A surface crowded with both positive and negative side chains is an awkward thing to bind. Each charge offers a salt bridge, but covering it costs it water, and a binder must pay that cost while still finding nonpolar surface and backbone to hold. That was the problem posed by this site on the molybdopterin synthase sulfur carrier subunit from Thripinae, and the binder was a nanobody. Nothing here was measured: every structure and every effect on binding is a prediction.

Target sequence: MPDAVELPPPQQQQQEEGGRLVAEAGEGAGAGAVSLRVLLFAGARELAGTAEGVLTGVPARTDAAHLLGRVTEAFSLGAMAGSFILALNHDYVMPGDRVRVRDGDELAVIPPLSGG

Starting nanobody: QVQLQESGGGLVQAGGSLRLSCAASGRTSSIRTIGWFRQAPGKEREFVATIRWRGGKTYYTDSVKGRFTISRDNAKNTVYLQMNSLKPDDTAVYYCAAADVIVTGVFLEEDFDYWGQGTQVTVSS

This is the structural model for those sequences.
Amino acid sequence: MPDAVELPPPQQQQQEEGGRLVAEAGEGAGAGAVSLRVLLFAGARELAGTAEGVLTGVPARTDAAHLLGRVTEAFSLGAMAGSFILALNHDYVMPGDRVRVRDGDELAVIPPLSGG
Amino acid sequence: QVQLQESGGGLVQAGGSLRLSCAASGRTSSIRTIGWFRQAPGKEREFVATIRWRGGKTYYTDSVKGRFTISRDNAKNTVYLQMNSLKPDDTAVYYCAAADVIVTGVFLEEDFDYWGQGTQVTVSS
């Protein structure tokens, strides 16, 4: 129900039914909501106070900007908002990208490194 | 809104090659991921290869790596699957599929919104 901000508990993993094919179009929002495993690196980890967490209630089709906003809020990353790079399942995604996500997908929050 | 038309299937001897084509029409600017699935008799449809519509990053299922190459001709809105060193186990109906979102990690039938009608590939031993 509420998928909102939850400060990082120690590892919380739910086994969710995902990946079910619905042959027709129109697969909807709420019922298709998924949970992502969030990994936080470097300054994002320090700012969040944890190296990992879970983001719940994510629409199965969304965009990287939405994910960025949700992660920023859920893990209190406002001090570095807009400077993250996201990787979904080890692939970088840019803020203008629309993406498909499913339960258990991995979302890495990677702050920029100095150098260059 | 997107229509996909496969061609290039046929009968070929083991060790041979075929090139499949998938022509996209309609609202092709909405496509983000496009590729191929296949369905062998008595089996479920399985992922073969995809390519990102922009940037051209490719992904392959393990059983075809090194033998199949997916590519795209942006000017013609066409995606190709070059299949070399074909094996009888590659016998299947091959489907072109496209999505208006980026798909990563695992490529499942449900991730794709638009499908062609399929083209038969038969590899004789």
């Amino acid at each position: 129900m509420p998928d909102a901000v939850e400060l990082p508990p120690p590892q919380q993993q739910q086994q969710e039914e995902g990946g079910r094919l619905v042959a027709e179009a129109g697969e909807g929002a709420g019922a298709g909501a998924v949970s992502l495993r969030v990994l936080l690196f470097a300054g994002a980890r320090e700012l969040a106070g944890t190296a990992e967490g879970v983001l719940t209630g994510v629409p199965a089709r969304t965009d990287a900007a939405h994910l960025l906003g949700r992660v920023t809020e859920a893990f209190s990353l406002g001090a570095m908002a807009g400077s993250f790079i996201l990787a979904l399942n080890h692939d970088y995604v840019m803020p203008g990208d629309r993406v498909r996500v499913r339960d258990g997908d991995e979302l890495a929050v990677i702050p920029p490194l100095s150098g260059g | 809104q997107v229509q996909l038309q496969e061609s290039g299937g046929g009968l070929v001897q083991a060790g041979g090659s075929l090139r499949l084509s998938c022509a996209a029409s309609g609202r092709t600017s909405s496509i983000r991921t496009i590729g191929w699935f296949r369905q062998a008799p008595g089996k479920e449809r399985e992922f073969v290869a995809t390519i990102r519509w922009r940037g051209g990053k490719t992904y392959y299922t393990d059983s075809v790596k090194g033998r199949f190459t997916i590519s795209r001709d942006n000017a013609k809105n066409t995606v190709y699957l070059q299949m070399n060193s074909l094996k009888p186990d590659d016998t299947a109906v091959y489907y072109c599929a496209a999505a208006d979102v980026i798909v990563t990690g695992v490529f499942l039938e449900e991730d794709f919104d638009y499908w062609g009608q399929g083209t038969q590939v038969t590899v004789s031993s």

Residues are numbered sequentially along each chain, without an antibody numbering scheme. The target presented Arg61, Arg98, Val99 and Arg100 on strands, and Asn89, Asp91, Asp97 and Arg102 on loops. The nanobody's CDR2 gathered around Asp91, while its CDR3 ran alongside residues 97 to 100 and brought acidic side chains to the arginines. Each variant was made from the best design so far, called the parent, and compared with it.

## Variant 1: D111Q

The binder's Asp111, in CDR3, formed salt bridges with target Arg100 and Arg102 and a backbone hydrogen bond to Arg61. The D111Q variant was predicted to be a worse binder than the parent and was set aside. Gln111 still rested against Arg100 and Arg102, but the salt bridges and hydrogen bond were gone. A neutral amide probably compensated these arginines less well than a carboxylate.

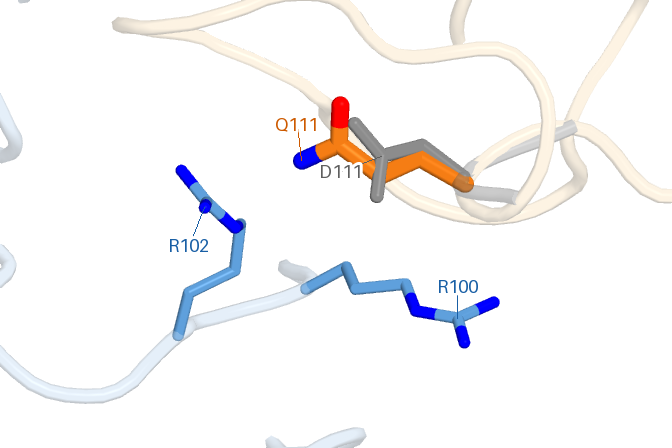
D111Q beside target Arg100 and Arg102, with the old binder laid onto the new pose; the old side chain is gray, the new one orange and target residues blue. Here and below, any dashes link polar atoms that lie close in one sampled model; some don't hold up in repeat predictions, and the text doesn't count them.

## Variant 2: D111Y

The same aspartate, paired with target Arg100 and Arg102, was next replaced by tyrosine. With D111Y, the modelled association deteriorated sharply, and the parent stayed. The complex could not be placed reliably, so no new contacts could be read. Lost charge was again a likely cause, perhaps compounded by the ring's bulk.

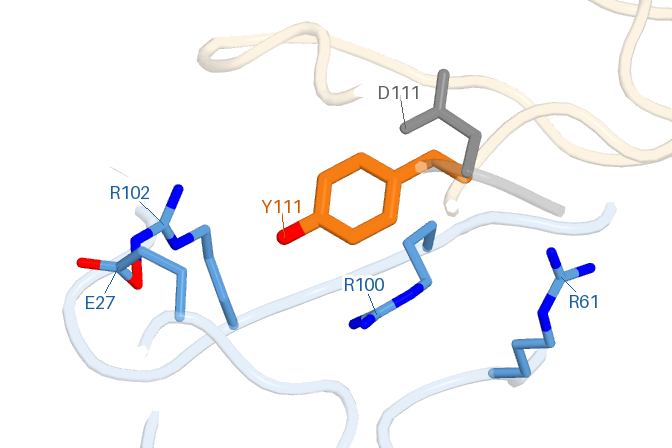
D111Y with target Glu27, Arg61, Arg100 and Arg102.

## Variant 3: I102Q

Ile102, in CDR3, lay against target Asp97 and Val99, and its backbone hydrogen-bonded to the backbone of Arg98 and Arg100. Introducing I102Q lowered the predicted affinity, so isoleucine remained. Gln102 kept the backbone pairing and the Val99 contact, lost Asp97, and bonded to the backbone of target Tyr92. The binder's Arg54 also reached Pro95 and Asp97. These polar gains apparently did not repay the loss of a nonpolar side chain beside Val99.

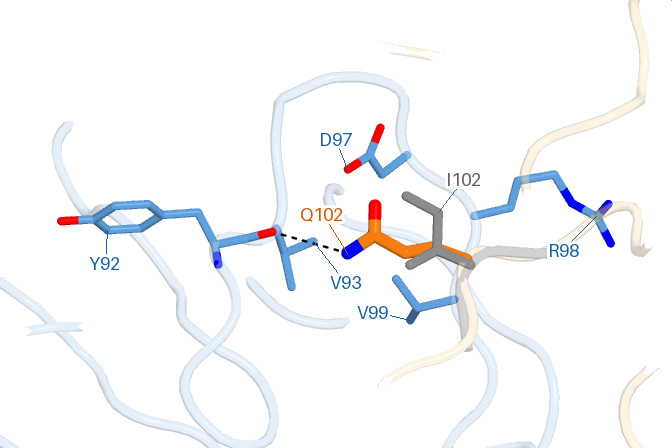
I102Q with target Tyr92, Val93, Asp97, Arg98 and Val99.

## Variant 4: K57N

In CDR2, Lys57 leaned on target Asp91 and formed a salt bridge with it. Grafting K57N onto the parent left its computed grip about the same, and the swap was not kept. Asn57 only grazed Asp91. The bridge may have been worth little because the binder's Arg52 and Tyr59 also engaged that aspartate.

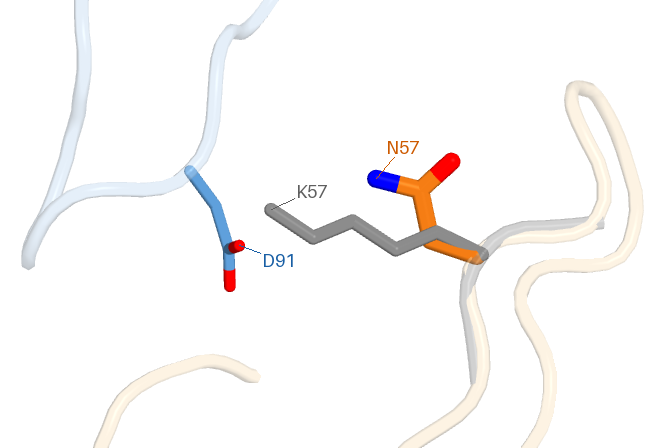
K57N near target Asp91, with the old binder laid onto the new pose.

## Variant 5: R32F

Arg32, in CDR1, had no lasting contact with the target. The R32F variant was predicted to bind better and became the new parent. Phe32 settled against target Asp97 and Arg98. An aromatic ring can cover the hydrocarbon portions of charged side chains, and the swap also removed a positive charge near Arg98; either effect could have helped.

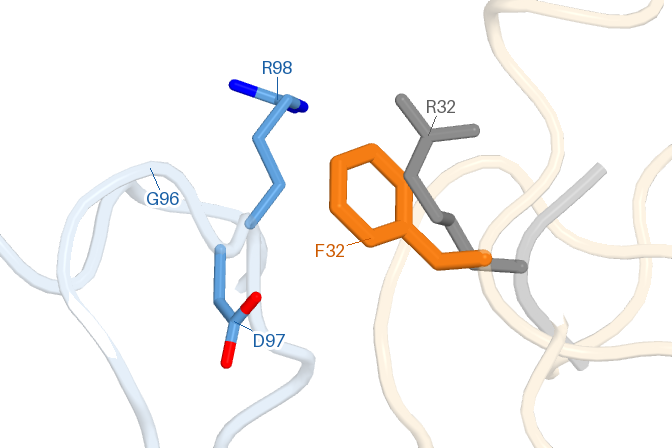
R32F with target Gly96, Asp97 and Arg98.

## Variant 6: L108Q

In the new parent, Leu108 of CDR3 just brushed target Arg102. With L108Q, the modelled association seemed to hold, and leucine was retained. Gln108 made similarly faint contact, although the pose shifted: the binder's Arg52 and Thr104 gained packing against Asp91 and Asn89, respectively, while Ile102 lost Val99. These changes may have offset one another.

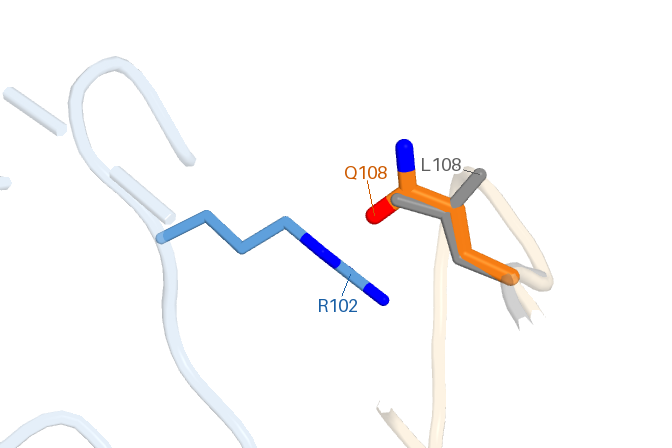
L108Q near target Arg102, with the old binder laid onto the new pose.

## Variant 7: D111N

The binder's Asp111 still bridged target Arg100 and Arg102 and bonded through backbone to Arg61. Introducing D111N greatly lowered the predicted affinity, and the swap was discarded. No dependable binding pose emerged. Asparagine is almost the same shape as aspartate, so this was the clearest sign that charge mattered here. The contacts did not explain why glutamine had been less damaging.

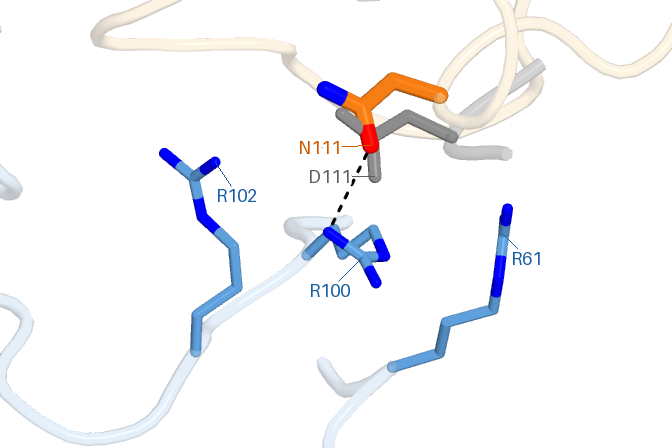
D111N with target Arg61, Arg100 and Arg102.

## Variant 8: R52S and G105S

Arg52, in CDR2, formed a salt bridge with target Asp91 and a hydrogen bond to the backbone of Tyr92, while Gly105, in CDR3, skimmed Asn89. Grafting both swaps onto the parent loosened its computed grip, and neither was kept. Ser52 made no steady contact, Ser105 barely reached target Asn89 and Asp105, and the binder's Glu110 lost a salt bridge to Arg100. Removing the arginine was a plausible cause, but neither swap was tested alone.

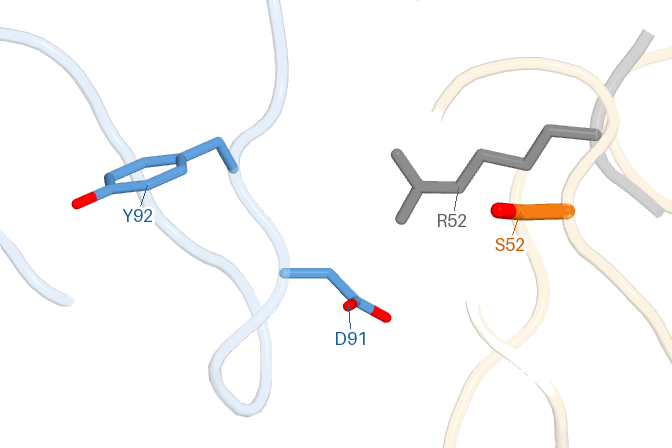
R52S with target Asp91 and Tyr92.

## Variant 9: I102R and L108D

This pair replaced the binder's Ile102, which met target Asp97 and Val99 and paired with the strand backbone, and Leu108, which grazed Arg102. The double variant was predicted to be a far worse binder and was dropped. Its placement on the target was too uncertain to interpret. Both swaps put charge where hydrocarbon had been, and this result alone could not separate them.

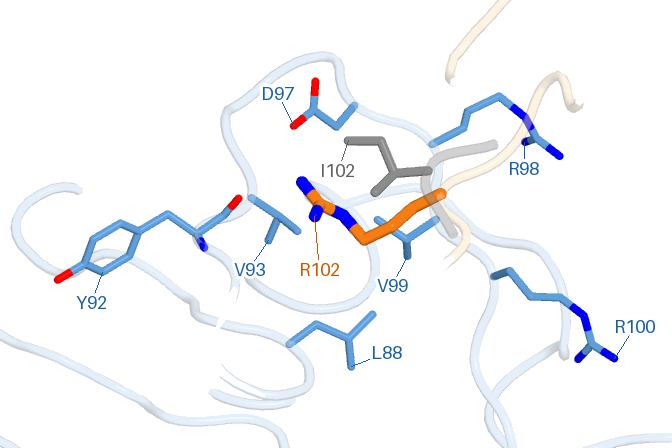
I102R, with the variant laid onto the earlier design's pose, among target Leu88, Tyr92, Val93 and residues 97 to 100.

## Variant 10: I102R

Here only the binder's Ile102, the neighbor of target Asp97 and Val99, was changed. With I102R, the modelled association deteriorated severely, leaving the parent in place. Again there was no trustworthy pose, so this swap sufficed to cause a large loss without L108D. A long, charged side chain probably fitted poorly beside Val99, even with Asp97 nearby.

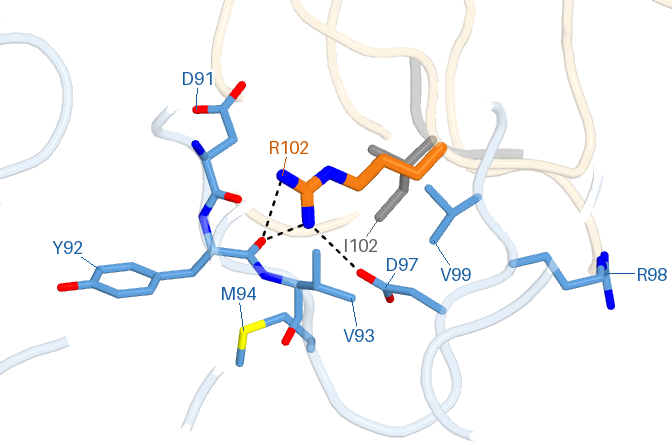
I102R with target Asp91, Tyr92, Val93, Met94, Asp97, Arg98 and Val99.

## Variant 11: I102V

Valine shortened the binder's Ile102 by one carbon where it met target Asp97 and Val99. Introducing I102V raised the predicted affinity, and this variant became the parent. Val102 preserved both contacts and the backbone bonds to Arg98 and Arg100. Elsewhere, the binder's Arg54 gained contact with Met94 and a hydrogen bond to the Pro95 backbone, and Asp100 gained a salt bridge to Arg98. Valine is nonpolar and favors strand geometry, like isoleucine, and its smaller size may have let the surrounding loops settle closer.

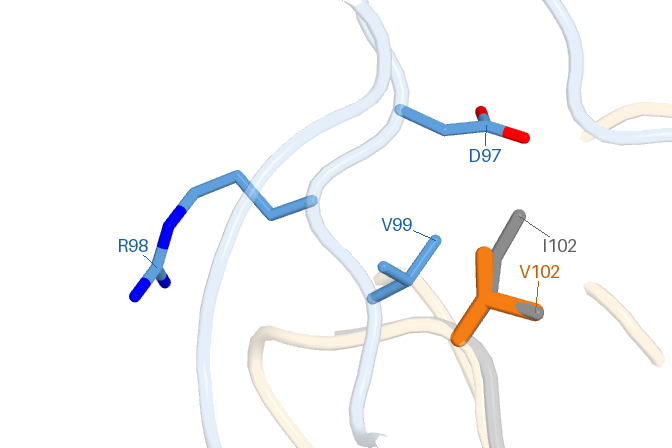
I102V with target Asp97, Arg98 and Val99, with the old binder laid onto the new pose.

## Variant 12: D100E and V103I

In CDR3, Asp100 formed salt bridges with target Arg61 and Arg98 and a backbone hydrogen bond to Arg98; Val103 had no stable contact. Grafting both swaps onto the parent improved its computed grip, and both were carried forward. Yet Glu100 only brushed Arg98, Ile103 only brushed Arg100, and the binder's Asp111 added packing against Arg100. With salt bridges lost, the contacts did not readily explain the gain, and neither swap could be credited alone.

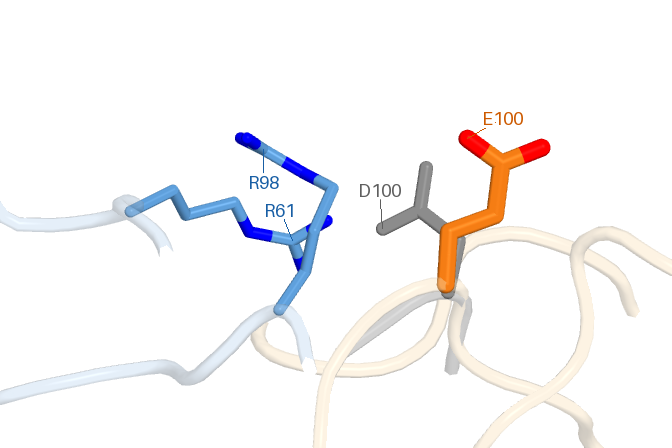
D100E with target Arg61 and Arg98.

## Variant 13: K57R

The binder's Lys57 still formed its salt bridge with target Asp91. The K57R variant was predicted to bind about as well as the parent, so lysine stayed. Arg57 kept the bridge and added some packing against Asp91. Since neither removing nor reshaping the charge had mattered much, this position appeared tolerant.

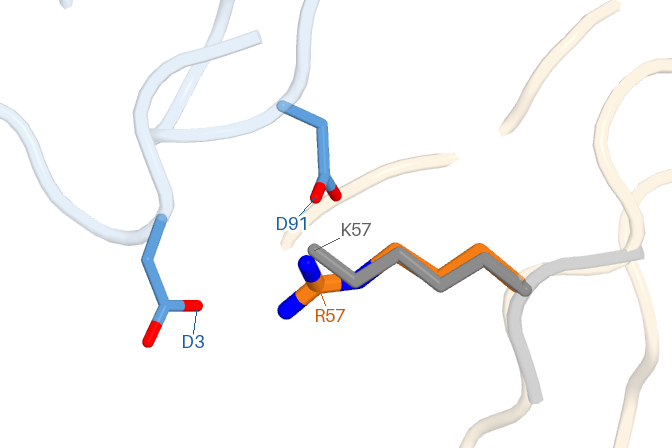
K57R with target Asp3 and Asp91.

## Variant 14: I103Q

The recently introduced Ile103 made only glancing contact with target Arg100. With I103Q, the modelled association weakened, and isoleucine was kept. Gln103 was similarly peripheral. The binder's Arg52, Thr104 and Leu108 gained contacts with Asp91, Leu88 and Arg102, respectively, but Val102 lost its packing against Val99. A side chain branched near the backbone, as in valine or isoleucine, may have helped hold its neighbor in place.

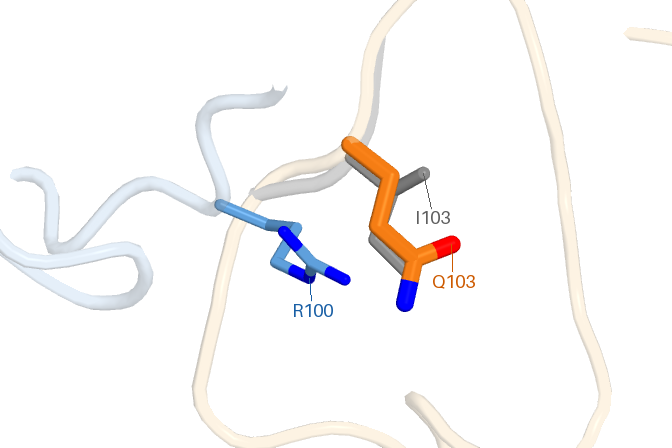
I103Q near target Arg100.

## Variant 15: V101D

Val101, in CDR3, nestled among target Arg61, Arg98, Val99 and Arg100. Introducing V101D greatly lowered the predicted affinity, and the swap was rejected. Asp101 did form salt bridges with those arginines, and the binder's Arg52 and Thr104 gained contacts with Asp91 and Leu88. However, Asp111 lost its backbone bond to Arg61 and its packing against Arg100. Stripping water from a carboxylate in this enclosed spot, and disturbing Asp111, probably cost more than the bridges returned.

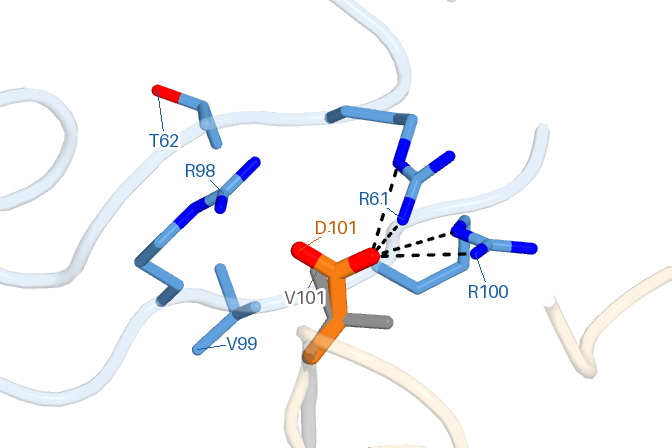
V101D with target Arg61, Thr62, Arg98, Val99 and Arg100.

## Variant 16: E110Y

In this parent, Glu110 of CDR3 had no persistent target contact. Grafting E110Y onto it left the computed grip essentially unchanged, and the swap was not adopted. Tyr110 merely skimmed target Arg100, probably too lightly for the ring to contribute.

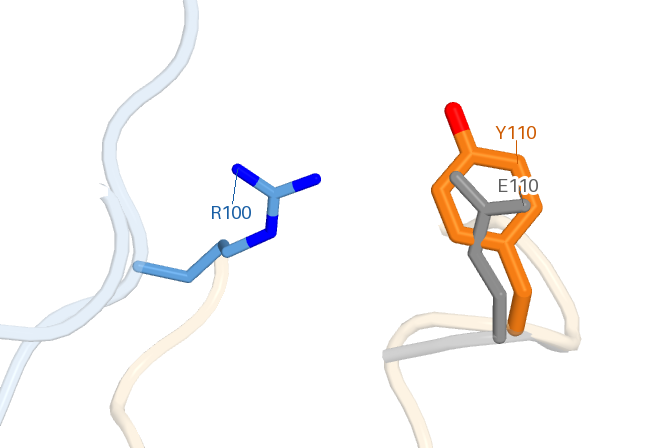
E110Y near target Arg100.

## Variant 17: L108V

The binder's Leu108 remained on the fringe of target Arg102. The L108V variant was predicted to be about as good a binder as the parent, which was retained. Val108 made no steady contact. As with glutamine, the result suggested that this side chain contributed little.

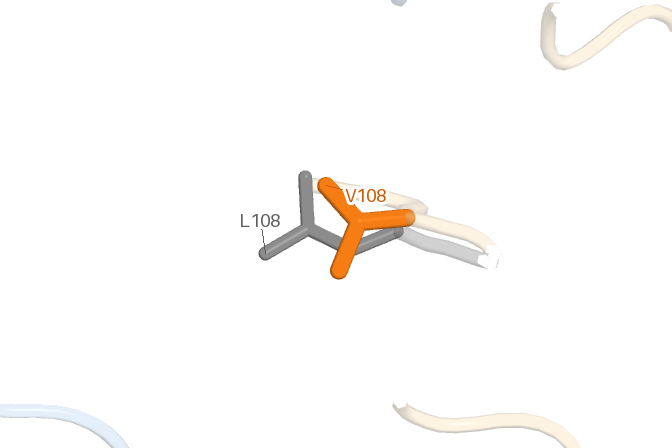
L108V, with the old binder laid onto the new pose and no target residue close enough to be drawn.

## What this target wants from a binder

The best design was variant 12, carrying R32F, D100E, I102V and V103I. It was predicted to bind far better than the starting nanobody, with a confidently modelled interface.

Final nanobody: QVQLQESGGGLVQAGGSLRLSCAASGRTSSIFTIGWFRQAPGKEREFVATIRWRGGKTYYTDSVKGRFTISRDNAKNTVYLQMNSLKPDDTAVYYCAAAEVVITGVFLEEDFDYWGQGTQVTVSS

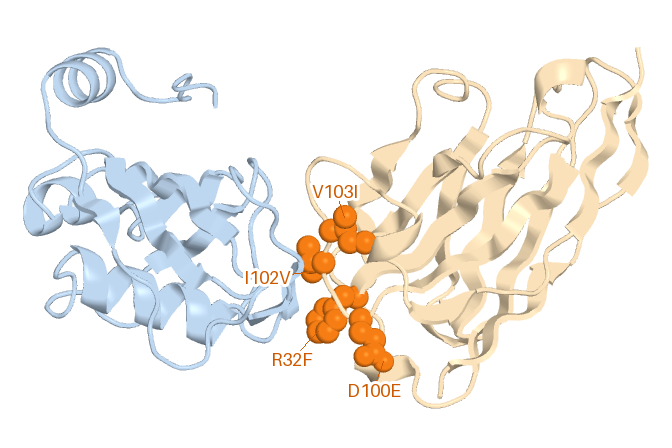
The final complex, with the target pale blue, the binder pale orange and side chains that differ from the start as orange spheres.

The predictions favored a compact, nonpolar CDR3 core along the target's strand: Val101 among the arginines, and Val102 against Asp97 and Val99, with its backbone paired to Arg98 and Arg100. Beside them, isoleucine was preferred to glutamine at binder position 103, and in CDR1 phenylalanine suited position 32, covering Asp97 and Arg98.

Around that core, they favored aspartate at binder position 111, facing target Arg100; every neutral replacement tried there fared worse. The final model also paired the binder's Asp113 with Arg61, Tyr59 with Asp91, Thr104 with Asn89, and Arg54 with Met94, Pro95 and Asp97, though none of these was varied. Arg52, bonded to the Tyr92 backbone, seemed worth keeping on the evidence of a double swap. Binder positions 57, 108 and 110 tolerated the single swaps tried.

The predictions argued against neutralizing position 111, placing long polar or charged side chains at 102, or putting an acid at 101. Even on this highly charged surface, new salt bridges were no guarantee of better predicted binding when they replaced well-fitted nonpolar packing.